How does a small helical protein grip a surface where greasy side chains lie among charged ones? It has to cover the nonpolar patches while giving nearby polar groups a fair exchange for the water they lose. That is the problem posed by this site on the hydrogenase maturation protease from Slackia.

The target sequence: MYLDAKFEQLAEYDAAIAGDVDADACIVGFGELPDQVFSALRAACAGIGMPDPVIVDVSLVGEPAHATFVVEALDPAAIIVADGIAAAMLSDGYHAKLPLNAATRLLGRPFVAFESFQGDLSDDELKQRDWALIKTLKRA

The starting minibinder, 74 residues long: NGRNKDERRDFERQFIELMEMMRKFIKTFREFFEQFIEAAGKGGSDEAREELMEEFREFRREYLLAILEAMAEQ

Modelled complex:
Amino acid sequence: MYLDAKFEQLAEYDAAIAGDVDADACIVGFGELPDQVFSALRAACAGIGMPDPVIVDVSLVGEPAHATFVVEALDPAAIIVADGIAAAMLSDGYHAKLPLNAATRLLGRPFVAFESFQGDLSDDELKQRDWALIKTLKRA
Amino acid sequence: NGRNKDERRDFERQFIELMEMMRKFIKTFREFFEQFIEAAGKGGSDEAREELMEEFREFRREYLLAILEAMAEQ
């Protein structure tokens, strides 16, 4: 019988996690991602060479420290945060300031957070900005 | 037959004990991790915090996952 060590660490949070726990990109949101948001982020992740991202819904993990544990257990190459509520939870859990609508590093890991990626989808200039930010996650 | 039933029961008991041991280990590791992240957040420069966190991630990749997998194979 094969036992995946990531799965055992994440078993308590299974309801909050969708997709491949070994994915290179991790999308974090508060609540279920609308279909159009997921479709756009999935396409963007594919465009930077990180297809089939894993999704974490932090509304289902409870406390900020648990969100931090989940993200570190997934150990992604890059993090994209779709909304400001999820970003605030990660900021609290990591004890780090995380700017919105910007790219940064989350204790060394490539990271982009949006105030509202969904809201940006209705504005061509904001979509271009958001795509430019996601492109900074592409490996060199 | 009764031999196969005894062997299945023994396997199920051993599997339950292994899973309980692994869950206790993971719970202890999660508690240490939370204390570690809090302490790192209060640490010195941003550069020192990132370097420390990257060392911790490397420890996890090389040792923690290997330990859990070794326990599962026992």

All structures and outcomes here are computed, and none has been checked at the bench. Each step makes substitutions in the best binder so far, called the template, and is judged against it.

Q: What does A40L do in helix 1?

A: Predicted binding is improved, and A40L enters the template. The starting binder cannot be placed reliably on the target, and the new leucine makes no consistent contact, so contacts do not explain the gain.

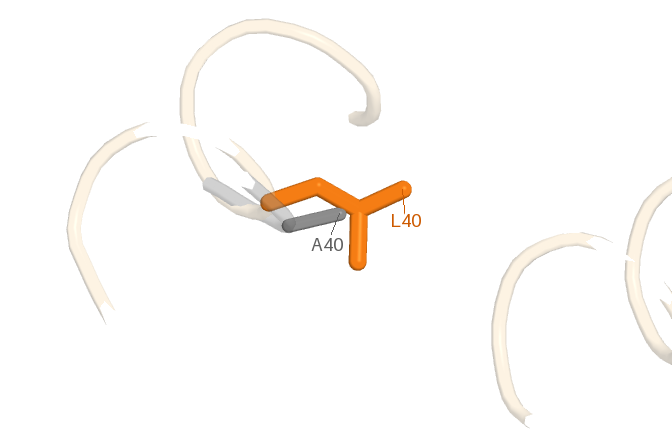
A40L, with the old side chain gray and the new one orange; target residues, blue in close-ups, are too distant to appear here. Here and below, any dashes link polar atoms that lie close in one sampled model; a bond that most other predictions lack is treated as absent in the text.

Q: How does I37L, a turn earlier, fare?

A: It is predicted to be neutral and is not kept. Both isomers rest against target T68, so moving the branch seems to matter little.

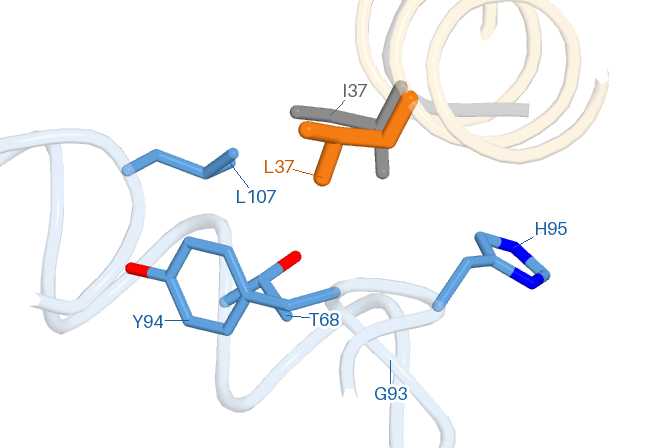
I37L with target T68, Y94, H95 and L107.

Q: What about M19I+R30I in helix 1?

A: The pair is predicted to be strongly deleterious. In the template, M19 only grazes target E8, while R30 forms a salt bridge with target E12 and lies against F69. The variant has no dependable placement. Losing the bridge is a plausible cause, though neither substitution is tested alone.

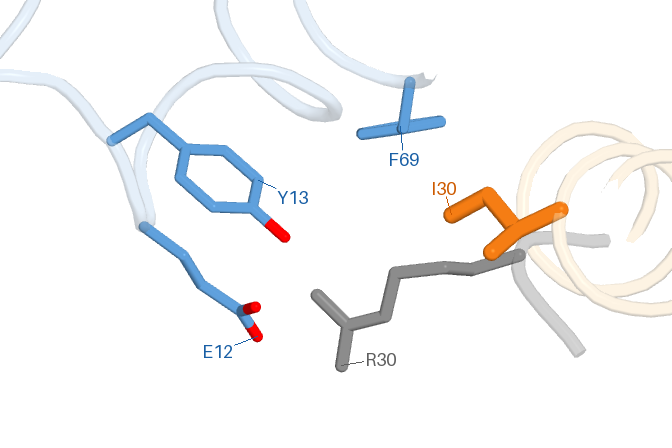
R30I with target E12, Y13 and F69.

Q: What happens with F33L in helix 1?

A: Predicted affinity decreases sharply. The binder's ring sits against target T68, F69 and E72, and with leucine no clear binding mode emerges. The smaller side chain probably cannot cover this patch as a broad, flat ring does.

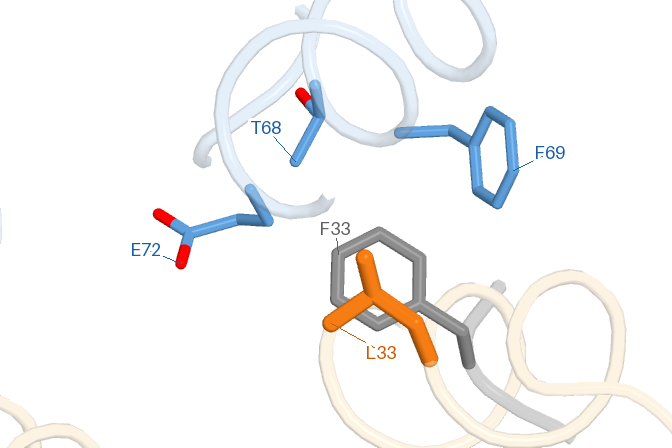
F33L with target T68, F69 and E72.

Q: In helix 2, what does E50F do?

A: The variant is predicted to bind more weakly. Either side chain meets target L107 and G108, so the ring finds no new partner. Elsewhere, binder L64 gains contact with target A5, but binder L68 and E34 lose target A5 and A65, respectively.

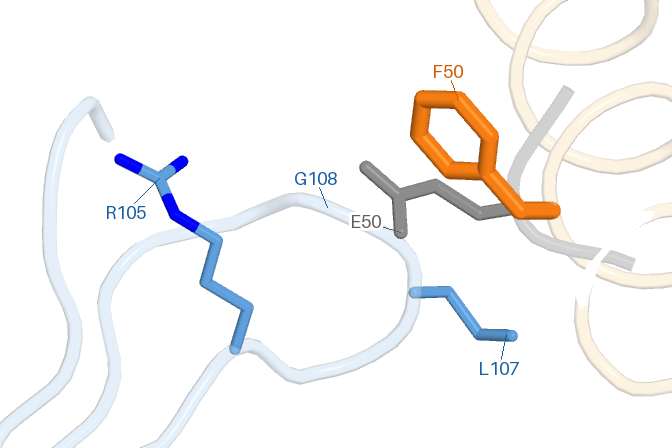
E50F with target R105, L107 and G108.

Q: And R61N, farther along helix 2?

A: Predicted binding is essentially unchanged, and the template stands. Asparagine gives up a salt bridge to target D75 but also removes a positive charge near target R109. Binder R60 takes over the bridge, which may compensate.

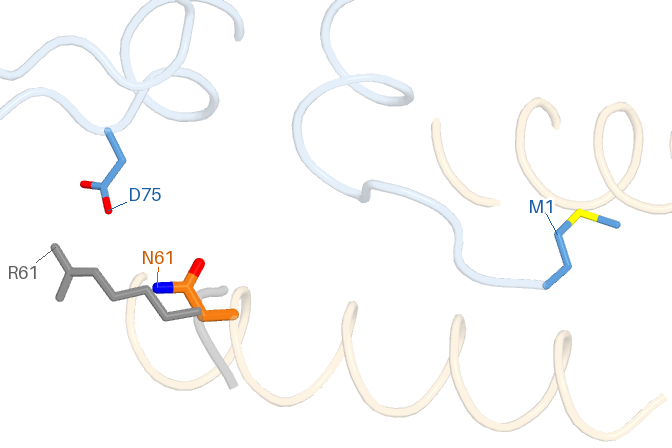
R61N with target M1 and D75.

Q: What comes of E34M+R60H, one in each helix?

A: Together they are predicted to destabilize the complex severely. Binder E34 normally touches target A65, while binder R60 hydrogen-bonds to target Q9 and leans on A73. The variant cannot be positioned with confidence, and the two effects cannot be separated.

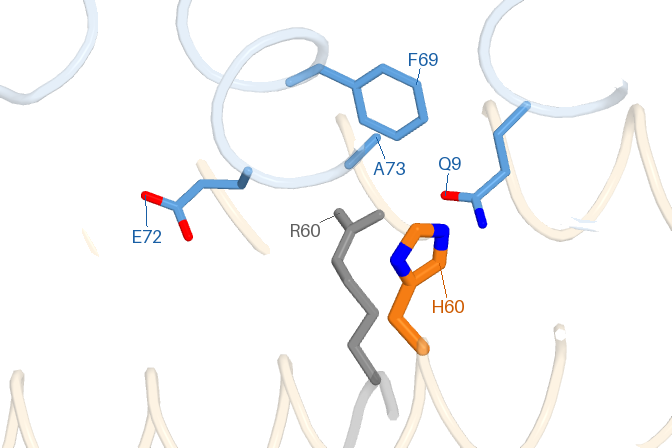
R60H, laid onto the template's pose, with target Q9, F69, E72 and A73.

Q: How about R60K+L68K in helix 2?

A: Predicted affinity increases, and both join the template. Position 60 trades target Q9 and A73 for salt bridges to E72 and D75 and a hydrogen bond to the E72 backbone, despite nearby target R109. Position 68 lets go of target A5. The binder shifts, bringing its L18 onto target L3 and its F29 onto target Q9 and A73. Pairing lysine with the acids looks helpful, but the gain belongs to both substitutions together.

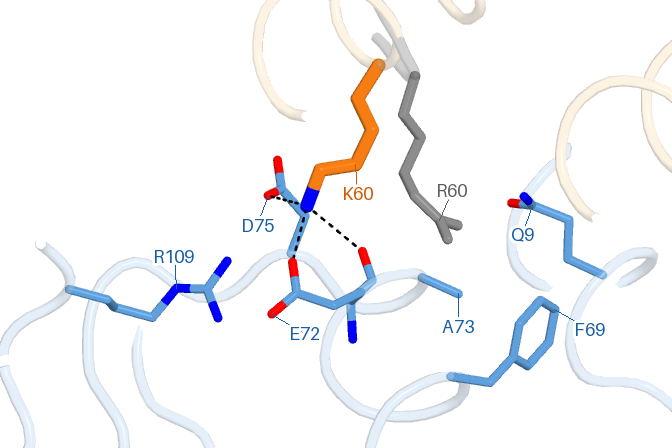
R60K with target Q9, E72, A73, D75 and R109.

Q: What does L64Y do in the same helix?

A: It is predicted to stabilize the complex and is kept. Leucine only brushes target A5. Tyrosine lies against target A5 and K6 and hydrogen-bonds to Q9 and the A73 backbone. A ring tipped with a hydroxyl seems well matched to this partly polar spot.

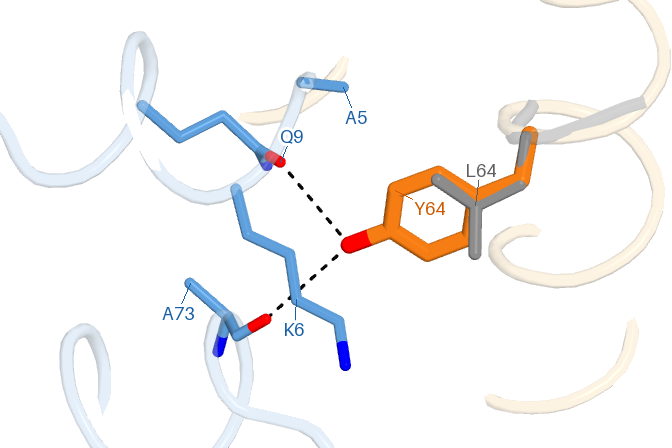
L64Y with target A5, K6, Q9 and A73.

Q: What follows from M53I+I67L, also in helix 2?

A: Predicted binding is greatly reduced. Position 53 still meets target L107, and position 67 settles onto target A5, but binder L40 and R49 lose their packing against L107 as binder F56 gains it. This reshuffling does not clearly explain so large a loss.

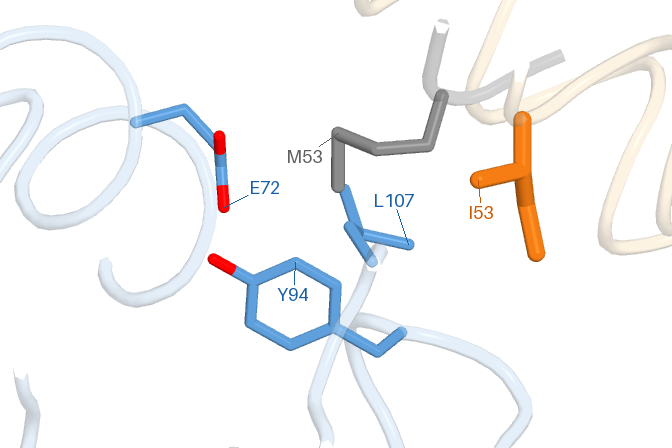
M53I with target E72, Y94 and L107.

Q: What about M19R+I67L, spanning both helices?

A: This variant is predicted to bind far more weakly. Position 19 loses its light touch on target L3 and E8. Binder L67 again meets target A5, while binder Y64 loses that contact. I67L is shared with the previous step, making it a suspect, though an unproven one.

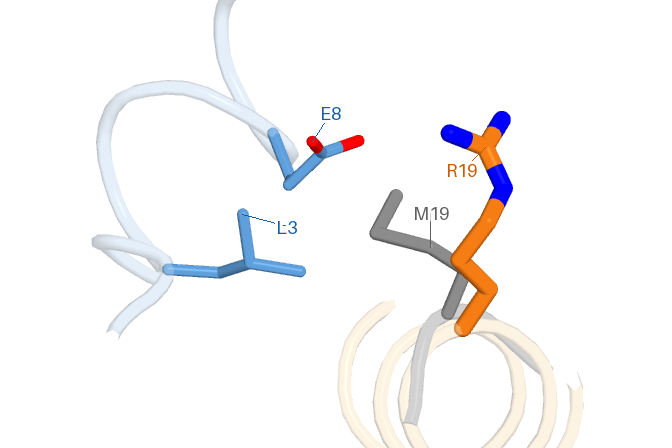
M19R with target L3 and E8.

Q: How does F11H+R49H, a histidine in each helix, fare?

A: Predicted affinity decreases steeply. Position 11 leaves target M1. Binder R49 hydrogen-bonds to the backbone of target Y94 and H95 and rests on L107, whereas the shorter histidine keeps only the H95 bond. Either loss could matter.

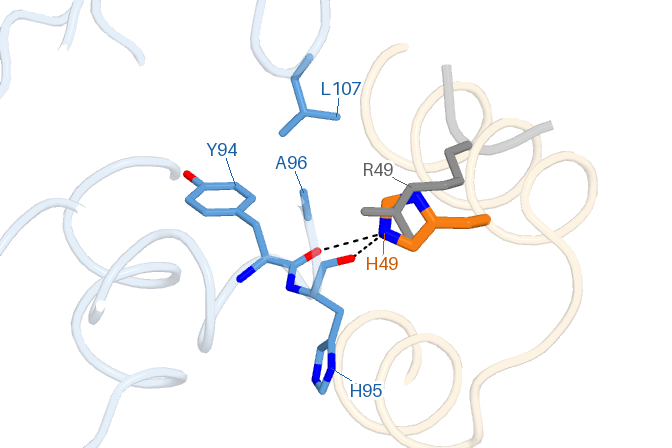
R49H with target Y94, H95, A96 and L107.

Q: What does F32R+I37L do in helix 1?

A: The pair is predicted to be beneficial and is carried forward. Position 37 moves from target T68 to A65, while neither residue at 32 holds a target contact. Arginine may suit an exposed position better, but I37L was tested alone only on an earlier template, so the credit is uncertain.

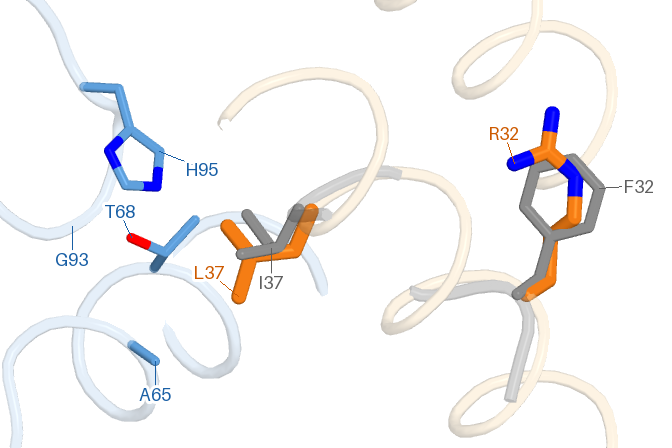
F32R+I37L with target A65, T68, G93 and H95.

Q: And L37A+R57F, one in each helix?

A: These are predicted to be highly deleterious. Alanine no longer reaches target A65. Phenylalanine lies against target R109, removing a like-charge pairing, but its side chain cannot make arginine's hydrogen bond to the target L107 backbone. Binder L40 and R49 also slip off L107.

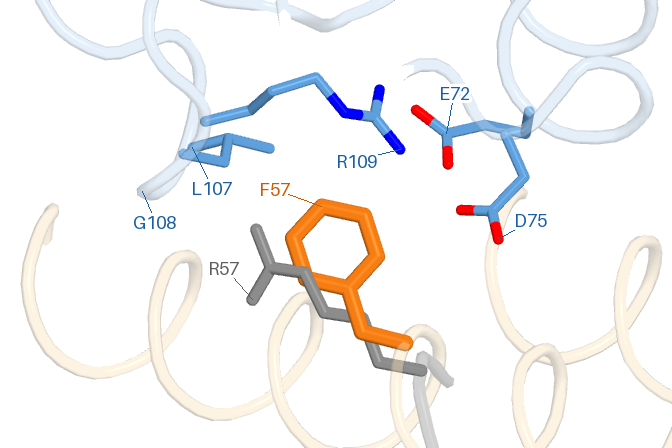
R57F with target E72, D75, L107 and R109.

Q: What happens near the binder's ends with R8G+M71V?

A: The effect is predicted to be neutral, and neither is kept. Position 8 has no lasting target contact, and position 71 swaps a glancing touch on target L3 for one on M1. Both appear peripheral.

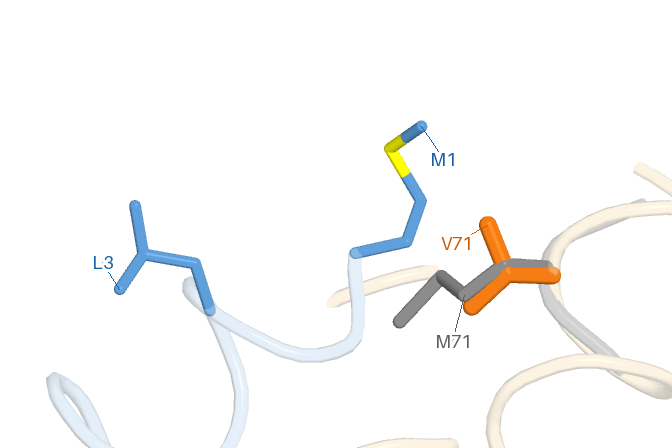
M71V with target M1 and L3.

Q: What comes of R49Q+I67A in helix 2?

A: Predicted binding is about the same, so the template stays. Glutamine loses the backbone bonds to target Y94 and H95, and alanine hardly reaches target A5. Binder Y63 gains a hydrogen bond to target Q9, perhaps offsetting this. The R49 bonds thus appear dispensable here.

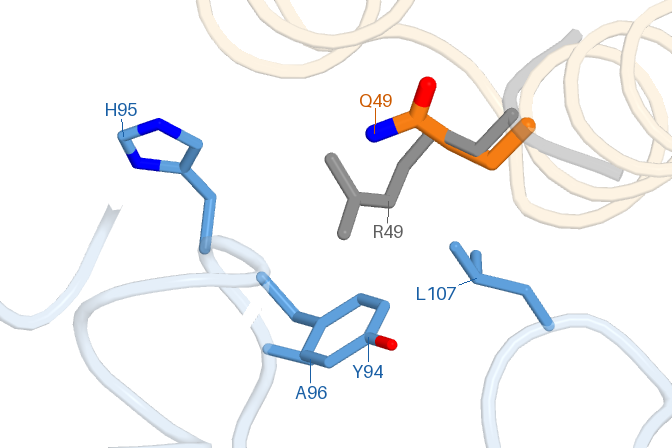
R49Q with target Y94, H95, A96 and L107.

Q: How does G41E, late in helix 1, fare?

A: It is predicted to be neutral and is set aside. Glutamate lies against target H95, which glycine only skims, but binder L37 loses target A65. The two effects may cancel.

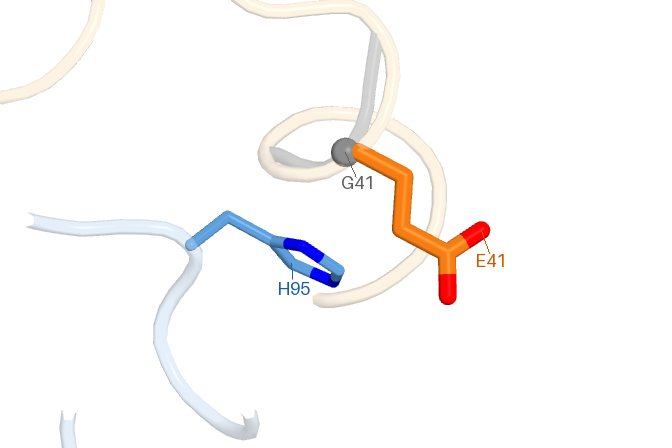
G41E with target H95.

Q: What does F33L do on the current template?

A: It is again predicted to destabilize the complex greatly. Leucine retains target F69 and E72 but misses T68, and binder L37 moves from target A65 to T68. The same outcome on two templates suggests that the ring's breadth matters.

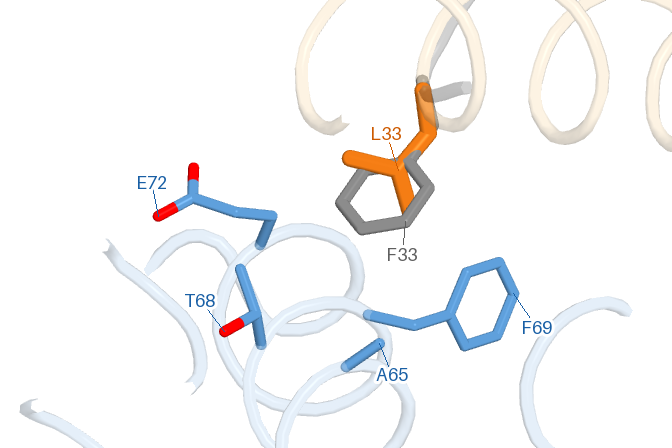
F33L with target A65, T68, F69 and E72.

The best design carries F32R+I37L+A40L+R60K+L64Y+L68K. It has a confidently modelled interface and is predicted to bind far more tightly than the start.

Its sequence: NGRNKDERRDFERQFIELMEMMRKFIKTFRERFEQFLEALGKGGSDEAREELMEEFREFKREYYLAIKEAMAEQ

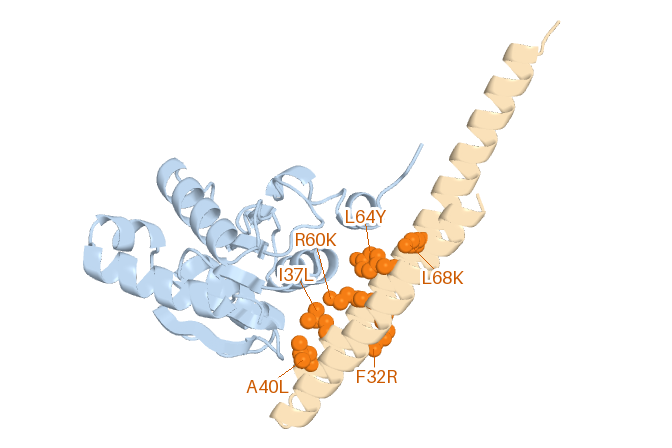
The final complex, with the target pale blue, the binder pale orange and side chains that differ from the start as orange spheres.

For this target, the predictions favor a nonpolar stripe along the binder's helix 1. Binder F15, L18, M22 and I26 cover the target's N-terminal stretch, binder F29 and F33 gather around target F69, and binder L37 and L40 reach target A65 and L107, respectively. The evidence is clearest for an aromatic ring at 33. Beside the stripe, binder R30 pairs with target E12.

On helix 2, they favor mixed chemistry: lysine at 60 for target E72 and D75, tyrosine at 64 to combine packing with hydrogen bonds, and M53 and R57 to engage target L107. They argue against leucine at 33 and phenylalanine at 50. Less certainly, since the evidence comes from paired substitutions, they also discourage leucine at 67, alanine at 37, isoleucine at 53, and nonpolar replacements for binder R30 or R57.